# Fitting a minibinder to a MaoC-like domain-containing protein

The surface this binder covers, on a MaoC-like domain-containing protein from Gammaproteobacteria, consists mostly of loops and helices. It is rich in prolines, phenylalanines and other nonpolar residues, with a few polar groups among them. Every structure and binding outcome described here is computed, and none is measured.

Target sequence: MMYYEDLELNQSKISEQTHEVTAEEIKEFAGQWDPVPFHLDEDIAKASPMGGLFASSLHTVAIGTRLGHSMINGEIAMLAGLGWDELRFPKPVMVGDVLRCKSEIVDKRVSNSKPDRGIVVTQMTVTNQNEEVVATYKFTNMVFRKPA

Starting binder sequence: RSLPEVLRRQHALADQGMPLVAALEAPGDTSEAIRRARELIDEVEARGEDDGQQRIFVEHLKKVIAEAEAR

A model of the two together, with the target as the first chain:
């Protein structure tokens, strides 16, 4: 079990796993969660300035979350996710892109009102097969401290 | 920047921009389409956001404006 004290400020990890993005998953995700023509219709997407089918930014964050779980070798004493902040999407994710995720702990503090837990802020960076950044965001969660 | 705001801005640009691209590529007088496309470009660039969809779209609008003006 990893606790607040086990998560070190400025510690970073890069996922060993990758995720290849397929046309089928882009359409399935968008059909459920972000149904715009550029994520659903390959002909419309090809005629667009993007030149082909590409993933919703929401889908890219979902992939980043999945890859983030792959970097955990045990359980974290996580109480809750508190939010995502400072989201940027510097390059679109196209069909065939292979994504990898880096996480870095950029802030941590003990909860003022509940001293059995702390707040951890993690910078997430998702890159493609050419090491180009497709997403950055901060993930904030609450993690329990070690029992006395 | 929140995720709903990012998605809203990406969608709005596509919704406004695709009809302008079609109008700029159409035969005839493109003066109004050029004016509106330039306004849209100015709005997007004024935000200064690090967003690849918006950047690619803006670059495309600039290209299509230049092609329309050359005709």
């Amino acid at each position: 079990m990893m606790y607040y004290e086990d998560l070190e400020l400025n510690q970073s990890k890069i996922s060993e796993q990758t995720h290849e993005v397929t046309a089928e998953e882009i359409k399935e995700f968008a059909g459920q969660w972000d149904p715009v023509p550029f994520h659903l219709d390959e002909d419309i997407a090809k005629a667009s300035p993007m030149g082909g089918l590409f993933a919703s930014s929401l889908h890219t964050v979902a992939i980043g979350t999945r890859l983030g779980h792959s970097m955990i070798n045990g359980e974290i004493a996580m109480l809750a996710g508190l939010g995502w902040d400072e989201l940027r999407f510097p390059k679109p994710v196209m069909v065939g892109d292979v994504l990898r995720c880096k996480s870095e702990i950029v802030d941590k503090r003990v909860s003022n009102s509940k001293p059995d837990r702390g707040i951890v802020v993690t910078q997430m960076t998702v890159t493609n097969q050419n090491e180009e950044v497709v997403a950055t965001y901060k993930f904030t969660n609450m993690v329990f401290r070690k029992p006395a | 920047r929140s995720l709903p705001e990012v998605l809203r801005r990406q969608h709005a640009l596509a919704d406004q921009g695709m009809p302008l691209v079609a109008a700029l590529e159409a035969p005839g007088d493109t003066s109004e389409a050029i004016r509106r496309a330039r306004e849209l470009i100015d709005e997007v660039e004024a935000r200064g956001e690090d967003d690849g969809q918006q950047r690619i779209f803006v670059e495309h609008l600039k290209k299509v404006i230049a092609e329309a003006e050359a005709r």

The 71-residue binder faces this surface mainly with helices 1 and 3. Each variant is compared with the parent sequence, the best design up to that point.

## Valine 6 to isoleucine, glutamine 53 to valine

What happens when one side chain grows and another becomes nonpolar?

Result: Computed binding goes up, and both substitutions are kept. Ile6 retains valine's contact with target Phe89 and adds Leu87, while binder Leu7 now meets target Ser57. Val53, like the glutamine, rests against target Met50 and Phe54, greasy neighbours that probably prefer it to an amide. Either substitution could account for the gain.

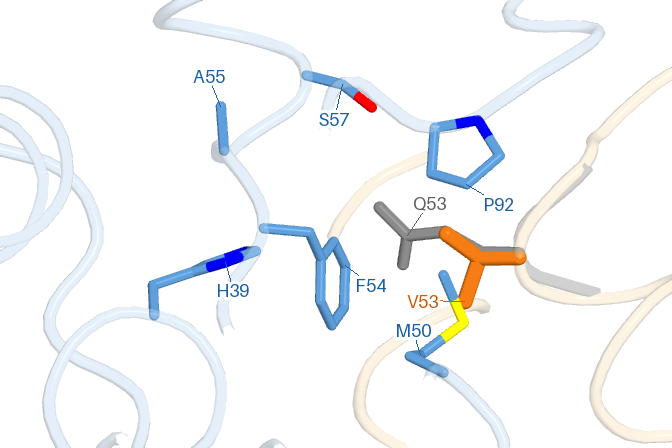
Glutamine 53 (gray) to valine (orange), with target residues including Met50 and Phe54 in blue. Only one of the repeated predictions is pictured each time, with dashes for its possible hydrogen bonds; only those that persist from model to model count as bonds in the text.

## Aspartate 15 to alanine, valine 21 to isoleucine

How does helix 1 fare with one charge fewer and a longer branched side chain?

Result: This variant is predicted to bind better and becomes the parent sequence. Ile21 reaches target Pro49, where valine had no lasting contact. Position 15 stays off the target, so the added packing is the likelier cause, although alanine may also stabilize the helix.

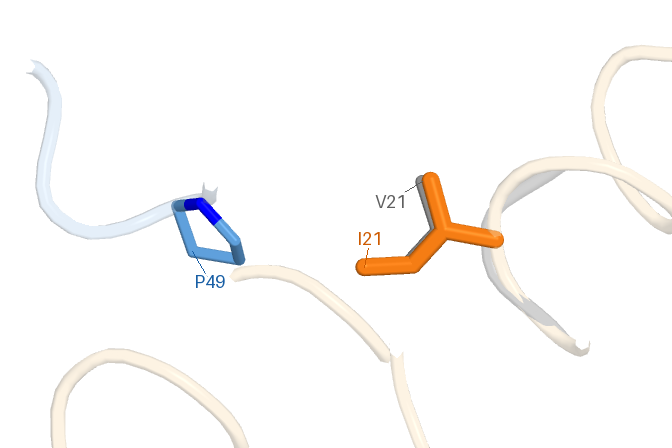
Valine 21 to isoleucine, beside target Pro49.

## Isoleucine 6 to phenylalanine, leucine 7 to valine

Can bulk move from one position to its neighbour?

Result: Computed binding goes down sharply. Phe6 still touches target Leu87 and Phe89, position 7 trades target Ser57 for Leu58, and binder Leu3 gains target Val61. These contacts do not explain the loss, though the ring may fit awkwardly and valine suits helices less than leucine does.

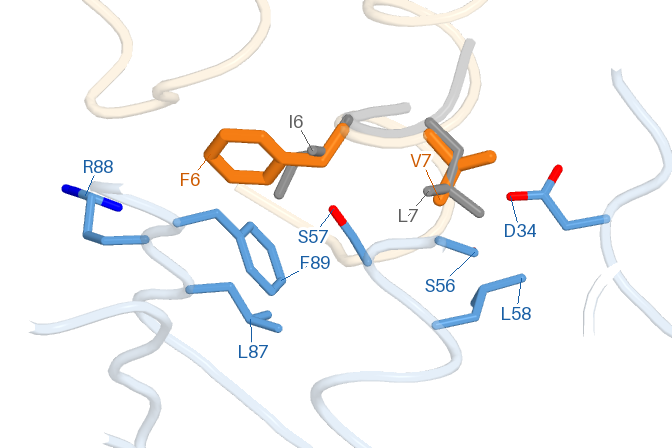
Isoleucine 6 to phenylalanine and leucine 7 to valine, with target Ser57, Leu58, Leu87 and Phe89.

## Methionine 18 to aspartate, glycine 52 to tryptophan

What follows from adding an acid and a large ring?

Result: The variant is a far poorer predicted binder, with no reliable placement on the target. In the parent sequence, Met18 lies against target Ser48, and Gly52 forms backbone hydrogen bonds with target Phe89 and Pro90. Backbones so close probably leave no room for tryptophan, though the aspartate may also contribute.

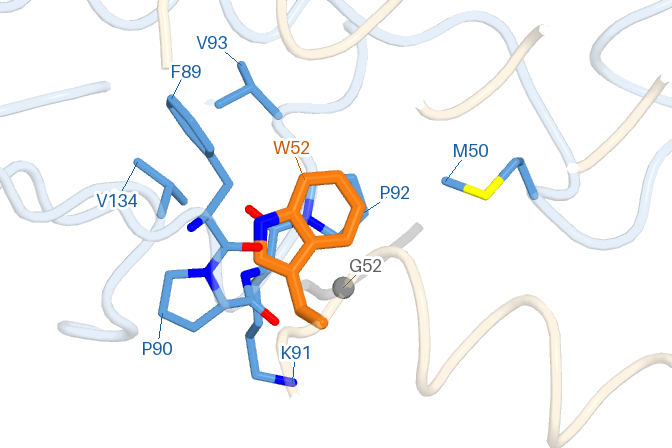
Glycine 52 to tryptophan, overlaid on the parent's pose near target Phe89, Pro90 and Pro92.

## Aspartate 51 to tyrosine, phenylalanine 57 to valine

Suppose a loop gains an aromatic ring while helix 3 loses one?

Result: The pair is predicted to diminish binding greatly, and the binder's position becomes uncertain. Asp51 only grazes target Phe89 and Pro90, whereas Phe57 covers target Pro49 and Met50. Valine may be too short to replace that ring, or tyrosine may disturb the loop.

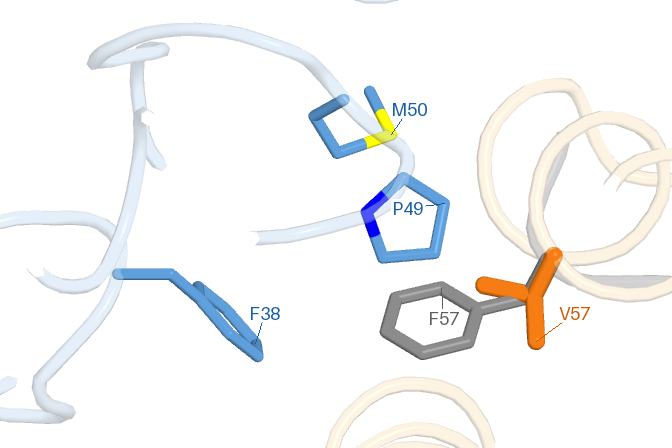
Phenylalanine 57 to valine, with target Phe38, Pro49 and Met50.

## Arginine 1 to serine, glutamine 10 to aspartate

Does a shift toward negative charge matter?

Result: This variant is expected to be a weaker binder. Ser1 removes a positive charge near target Arg88 and makes a backbone hydrogen bond with target Leu87. However, the shorter Asp10 loses glutamine's hydrogen bond to target Ser57, and binder Leu7 also leaves that serine, plausibly outweighing any benefit.

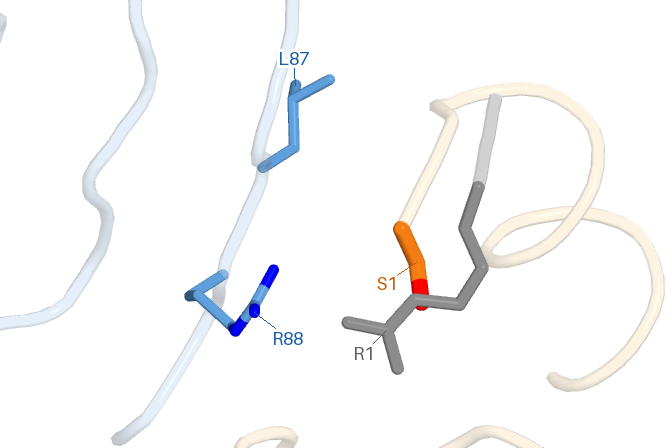
Arginine 1 to serine, near target Leu87 and Arg88.

## Leucine 3 to valine, glycine 52 to valine

Can valine stand in for both a larger and a smaller residue?

Result: The variant is predicted to bind much worse, and no dependable complex emerges. Leu3 normally nestles among target Leu58, Trp84, Leu87 and Phe89. Valine may underfill that site while, at position 52, obstructing the backbone's approach to target Phe89 and Pro90.

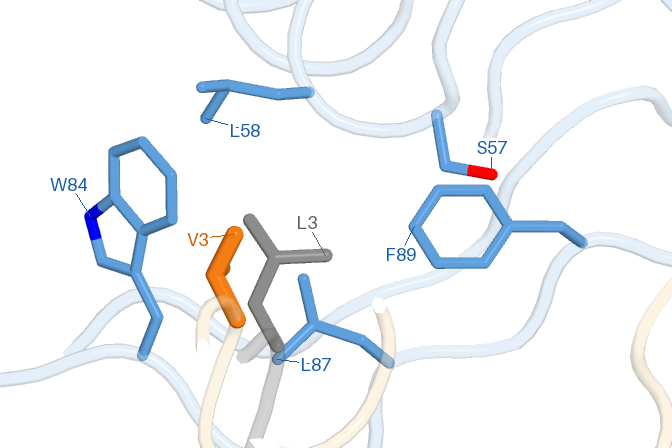
Leucine 3 to valine, among target Leu58, Trp84, Leu87 and Phe89.

## Methionine 18 to histidine, aspartate 50 to phenylalanine

What do rings do at these two positions?

Result: Computed binding goes down steeply. His18 keeps methionine's contact with target Ser48, but Phe50 gives up aspartate's packing against target Arg88 and Pro90 and its backbone bond to Phe89. The loop seems to rearrange: binder Glu49 forms a salt bridge with target Arg88, and binder Asp51 meets target Phe89. Those gains apparently cannot compensate.

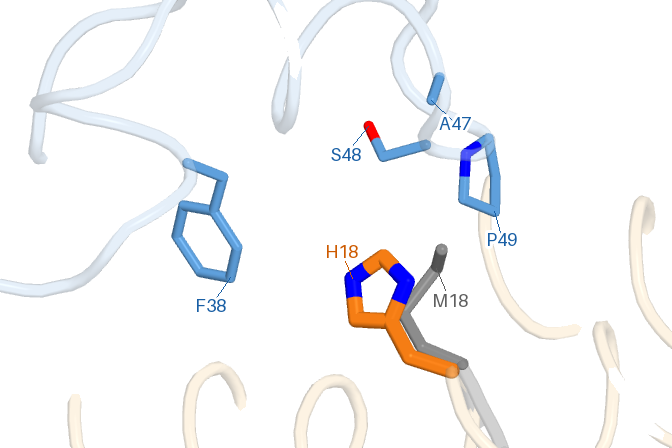
Methionine 18 to histidine, with target Phe38, Ala47, Ser48 and Pro49.

## Arginine 1 to serine, phenylalanine 57 to methionine

How does a small first residue combine with a flexible replacement for a ring?

Result: Predicted binding is about the same, and the parent sequence stays. Ser1 removes the like charge near target Arg88 but only brushes the surface. Met57 holds target Pro49 and loses Met50. Both effects may be small, or they may cancel.

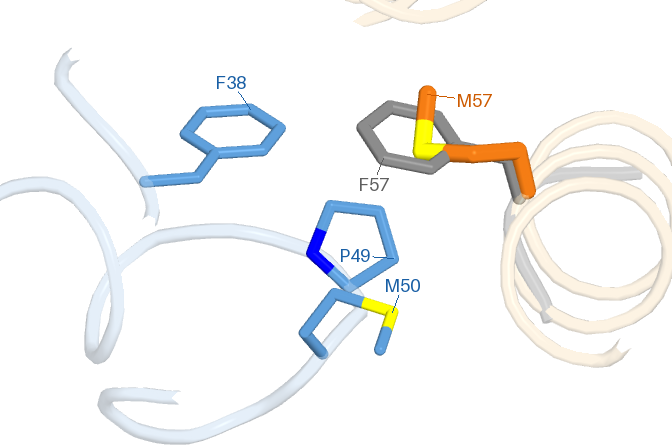
Phenylalanine 57 to methionine, beside target Phe38, Pro49 and Met50.

## Histidine 11 to valine, isoleucine 56 to tryptophan

What if helix 1 loses a polar ring and helix 3 gains bulk?

Result: A much weaker binder is expected, with no trustworthy pose. Valine cannot reproduce the hydrogen bond from His11 to target Asp34 and may lose its packing against Val36. Tryptophan may also overcrowd the space Ile56 fills among target Pro49, Met50 and Pro92.

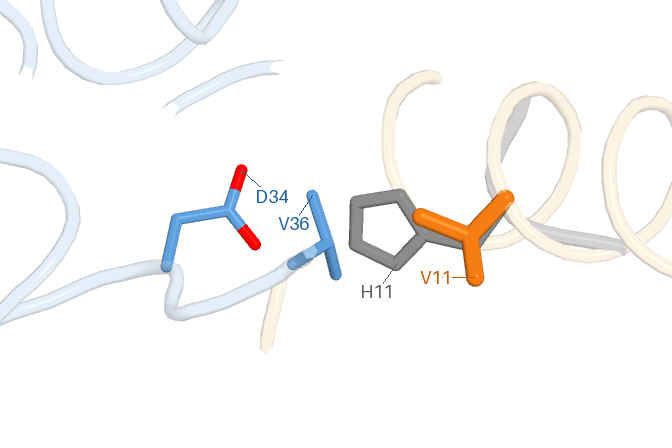
Histidine 11 to valine, overlaid on the parent's pose beside target Asp34 and Val36.

## Arginine 1 to methionine, leucine 13 to valine

Do a nonpolar first residue and a shorter side chain in helix 1 change anything?

Result: The substitutions are predicted to boost binding, and both carry forward. Met1 lightly touches target Leu87, while position 13 has no lasting contact before or after. Relief of repulsion from target Arg88 may help, but the serine variants remove that charge without a net gain, so the cause remains unsettled.

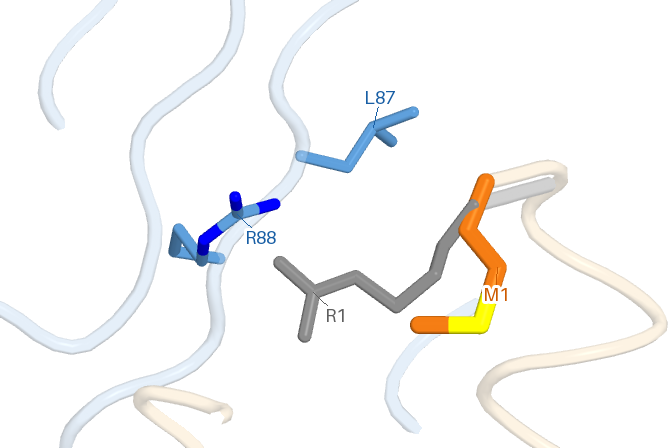
Arginine 1 to methionine, near target Leu87 and Arg88.

## Alanine 46 to serine, arginine 55 to lysine

How much do two conservative substitutions count?

Result: Computed binding is essentially unchanged, so neither is adopted. Position 46 remains off the interface. Lys55 loses arginine's hydrogen bond to the backbone of target Pro90, suggesting that this bond contributes little.

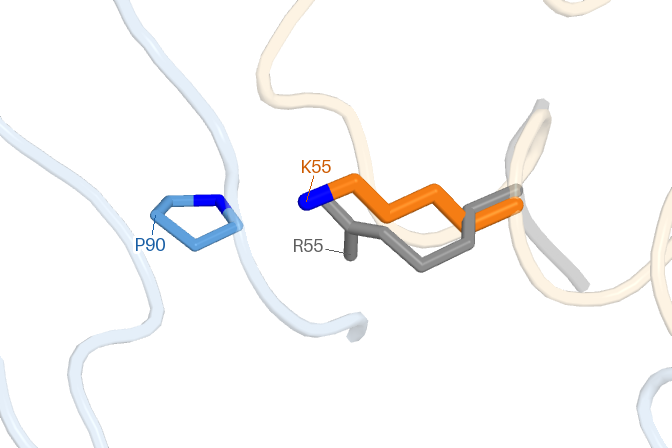
Arginine 55 to lysine, with target Pro90.

## Glutamine 10 to arginine, histidine 60 to glutamine

Are these polar side chains interchangeable?

Result: This variant is predicted to bind far worse. Position 10 still hydrogen-bonds to target Ser57, and position 60 still touches target Pro49. Elsewhere, binder His11 loses its bond to target Asp34, and binder Leu7 slips from target Ser57 to Leu58. The longer arginine may displace helix 1.

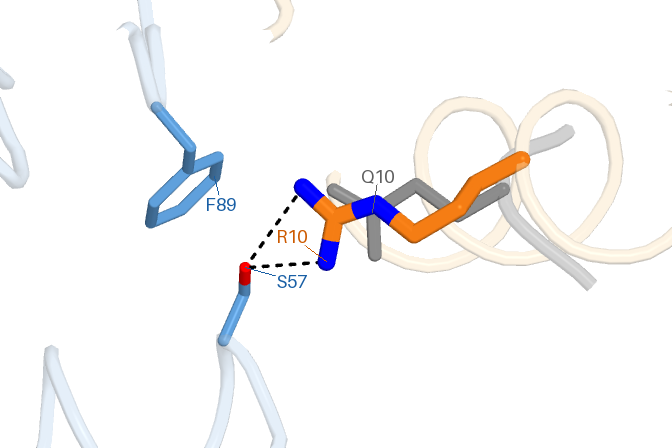
Glutamine 10 to arginine, with target Ser57 and Phe89.

## Glutamine 10 to arginine, alanine 14 to histidine

Does the same arginine behave differently with another partner?

Result: Computed binding again goes far down. Arg10 keeps the bond to target Ser57, and His14 keeps alanine's contact with target Phe38. Binder Leu7 and His11 change just as before, and binder Phe57 loses target Met50. The repetition points toward arginine without clearing histidine.

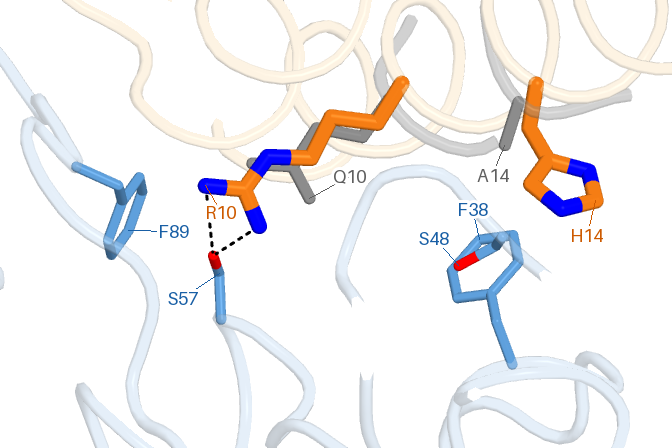
Glutamine 10 to arginine and alanine 14 to histidine, with target Phe38, Ser48, Ser57 and Phe89.

## Glutamine 10 to methionine, glycine 52 to glutamate

What comes of removing an amide and adding an acid?

Result: This is a much poorer predicted binder, lacking a well-defined pose. Methionine cannot match glutamine's hydrogen bond to target Ser57. Glutamate brings bulk and charge where Gly52 pairs with the backbone of target Phe89, so both substitutions may contribute.

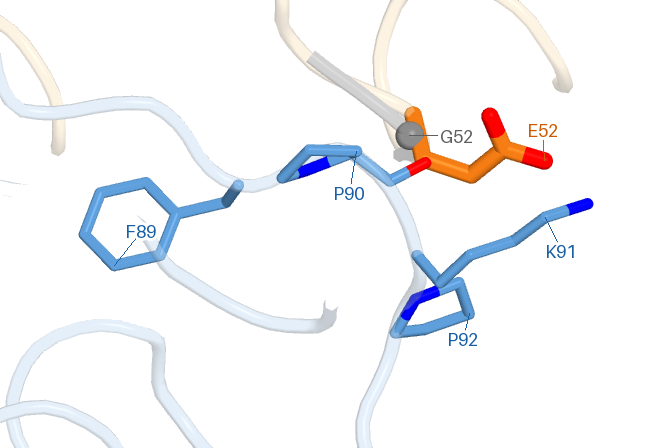
Glycine 52 to glutamate, near target Phe89, Pro90, Lys91 and Pro92.

## Glycine 52 to tryptophan, valine 53 to tryptophan

How does helix 3 respond to adjacent tryptophans?

Result: They are predicted to diminish binding severely, leaving the complex unresolved. The rings probably disrupt both the backbone bond from Gly52 to target Phe89 and the fit of Val53 against target Met50 and Phe54. Every variant replacing Gly52 loses its pose, although none changes it alone.

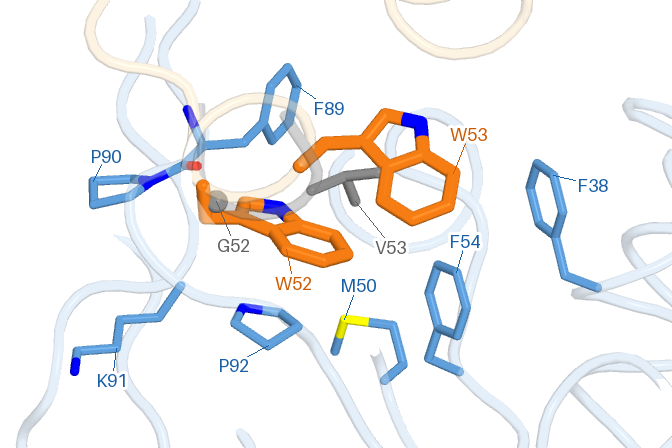
Glycine 52 and valine 53 to tryptophan, with target Met50, Phe54, Phe89 and Pro90.

## What this target wants from a binder

The best design overall carries Met1, Ile6, Val13, Ala15, Ile21 and Val53, and is predicted to bind far better than the start, with a confidently modelled interface.

Final sequence: MSLPEILRRQHAVAAQGMPLIAALEAPGDTSEAIRRARELIDEVEARGEDDGVQRIFVEHLKKVIAEAEAR

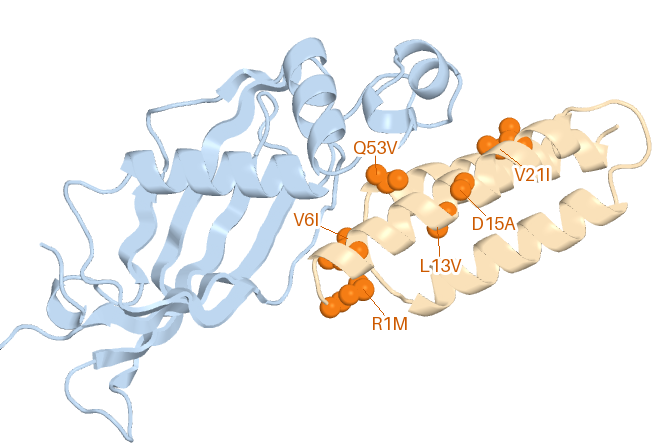
The final complex, with the target pale blue, the binder pale orange and side chains that differ from the start as orange spheres.

On helix 1, the predictions favor aliphatic side chains of matching size: Leu3 and Ile6 against target Leu87 and Phe89, Leu7 against target Ser57, and Ile21 against target Pro49. Small Ala14 and flexible Met18 cover target Phe38. Two polar residues supply hydrogen bonds, Gln10 to target Ser57 and His11 to target Asp34.

Around helix 3, they favor Asp50 beside target Pro90 and glycine at 52 for backbone pairing with target Phe89. Nonpolar Val53, Ile56 and Phe57 together cover target Pro49, Met50, Phe54 and Pro92, with methionine apparently tolerated at 57.

Because the substitutions come in pairs, individual effects remain inferences. Within that limit, the predictions argue against a side chain at binder position 52, a charge at 10, shortened side chains at 3, 7 or 11, valine at 57, and large rings at 6, 50, 53 or 56.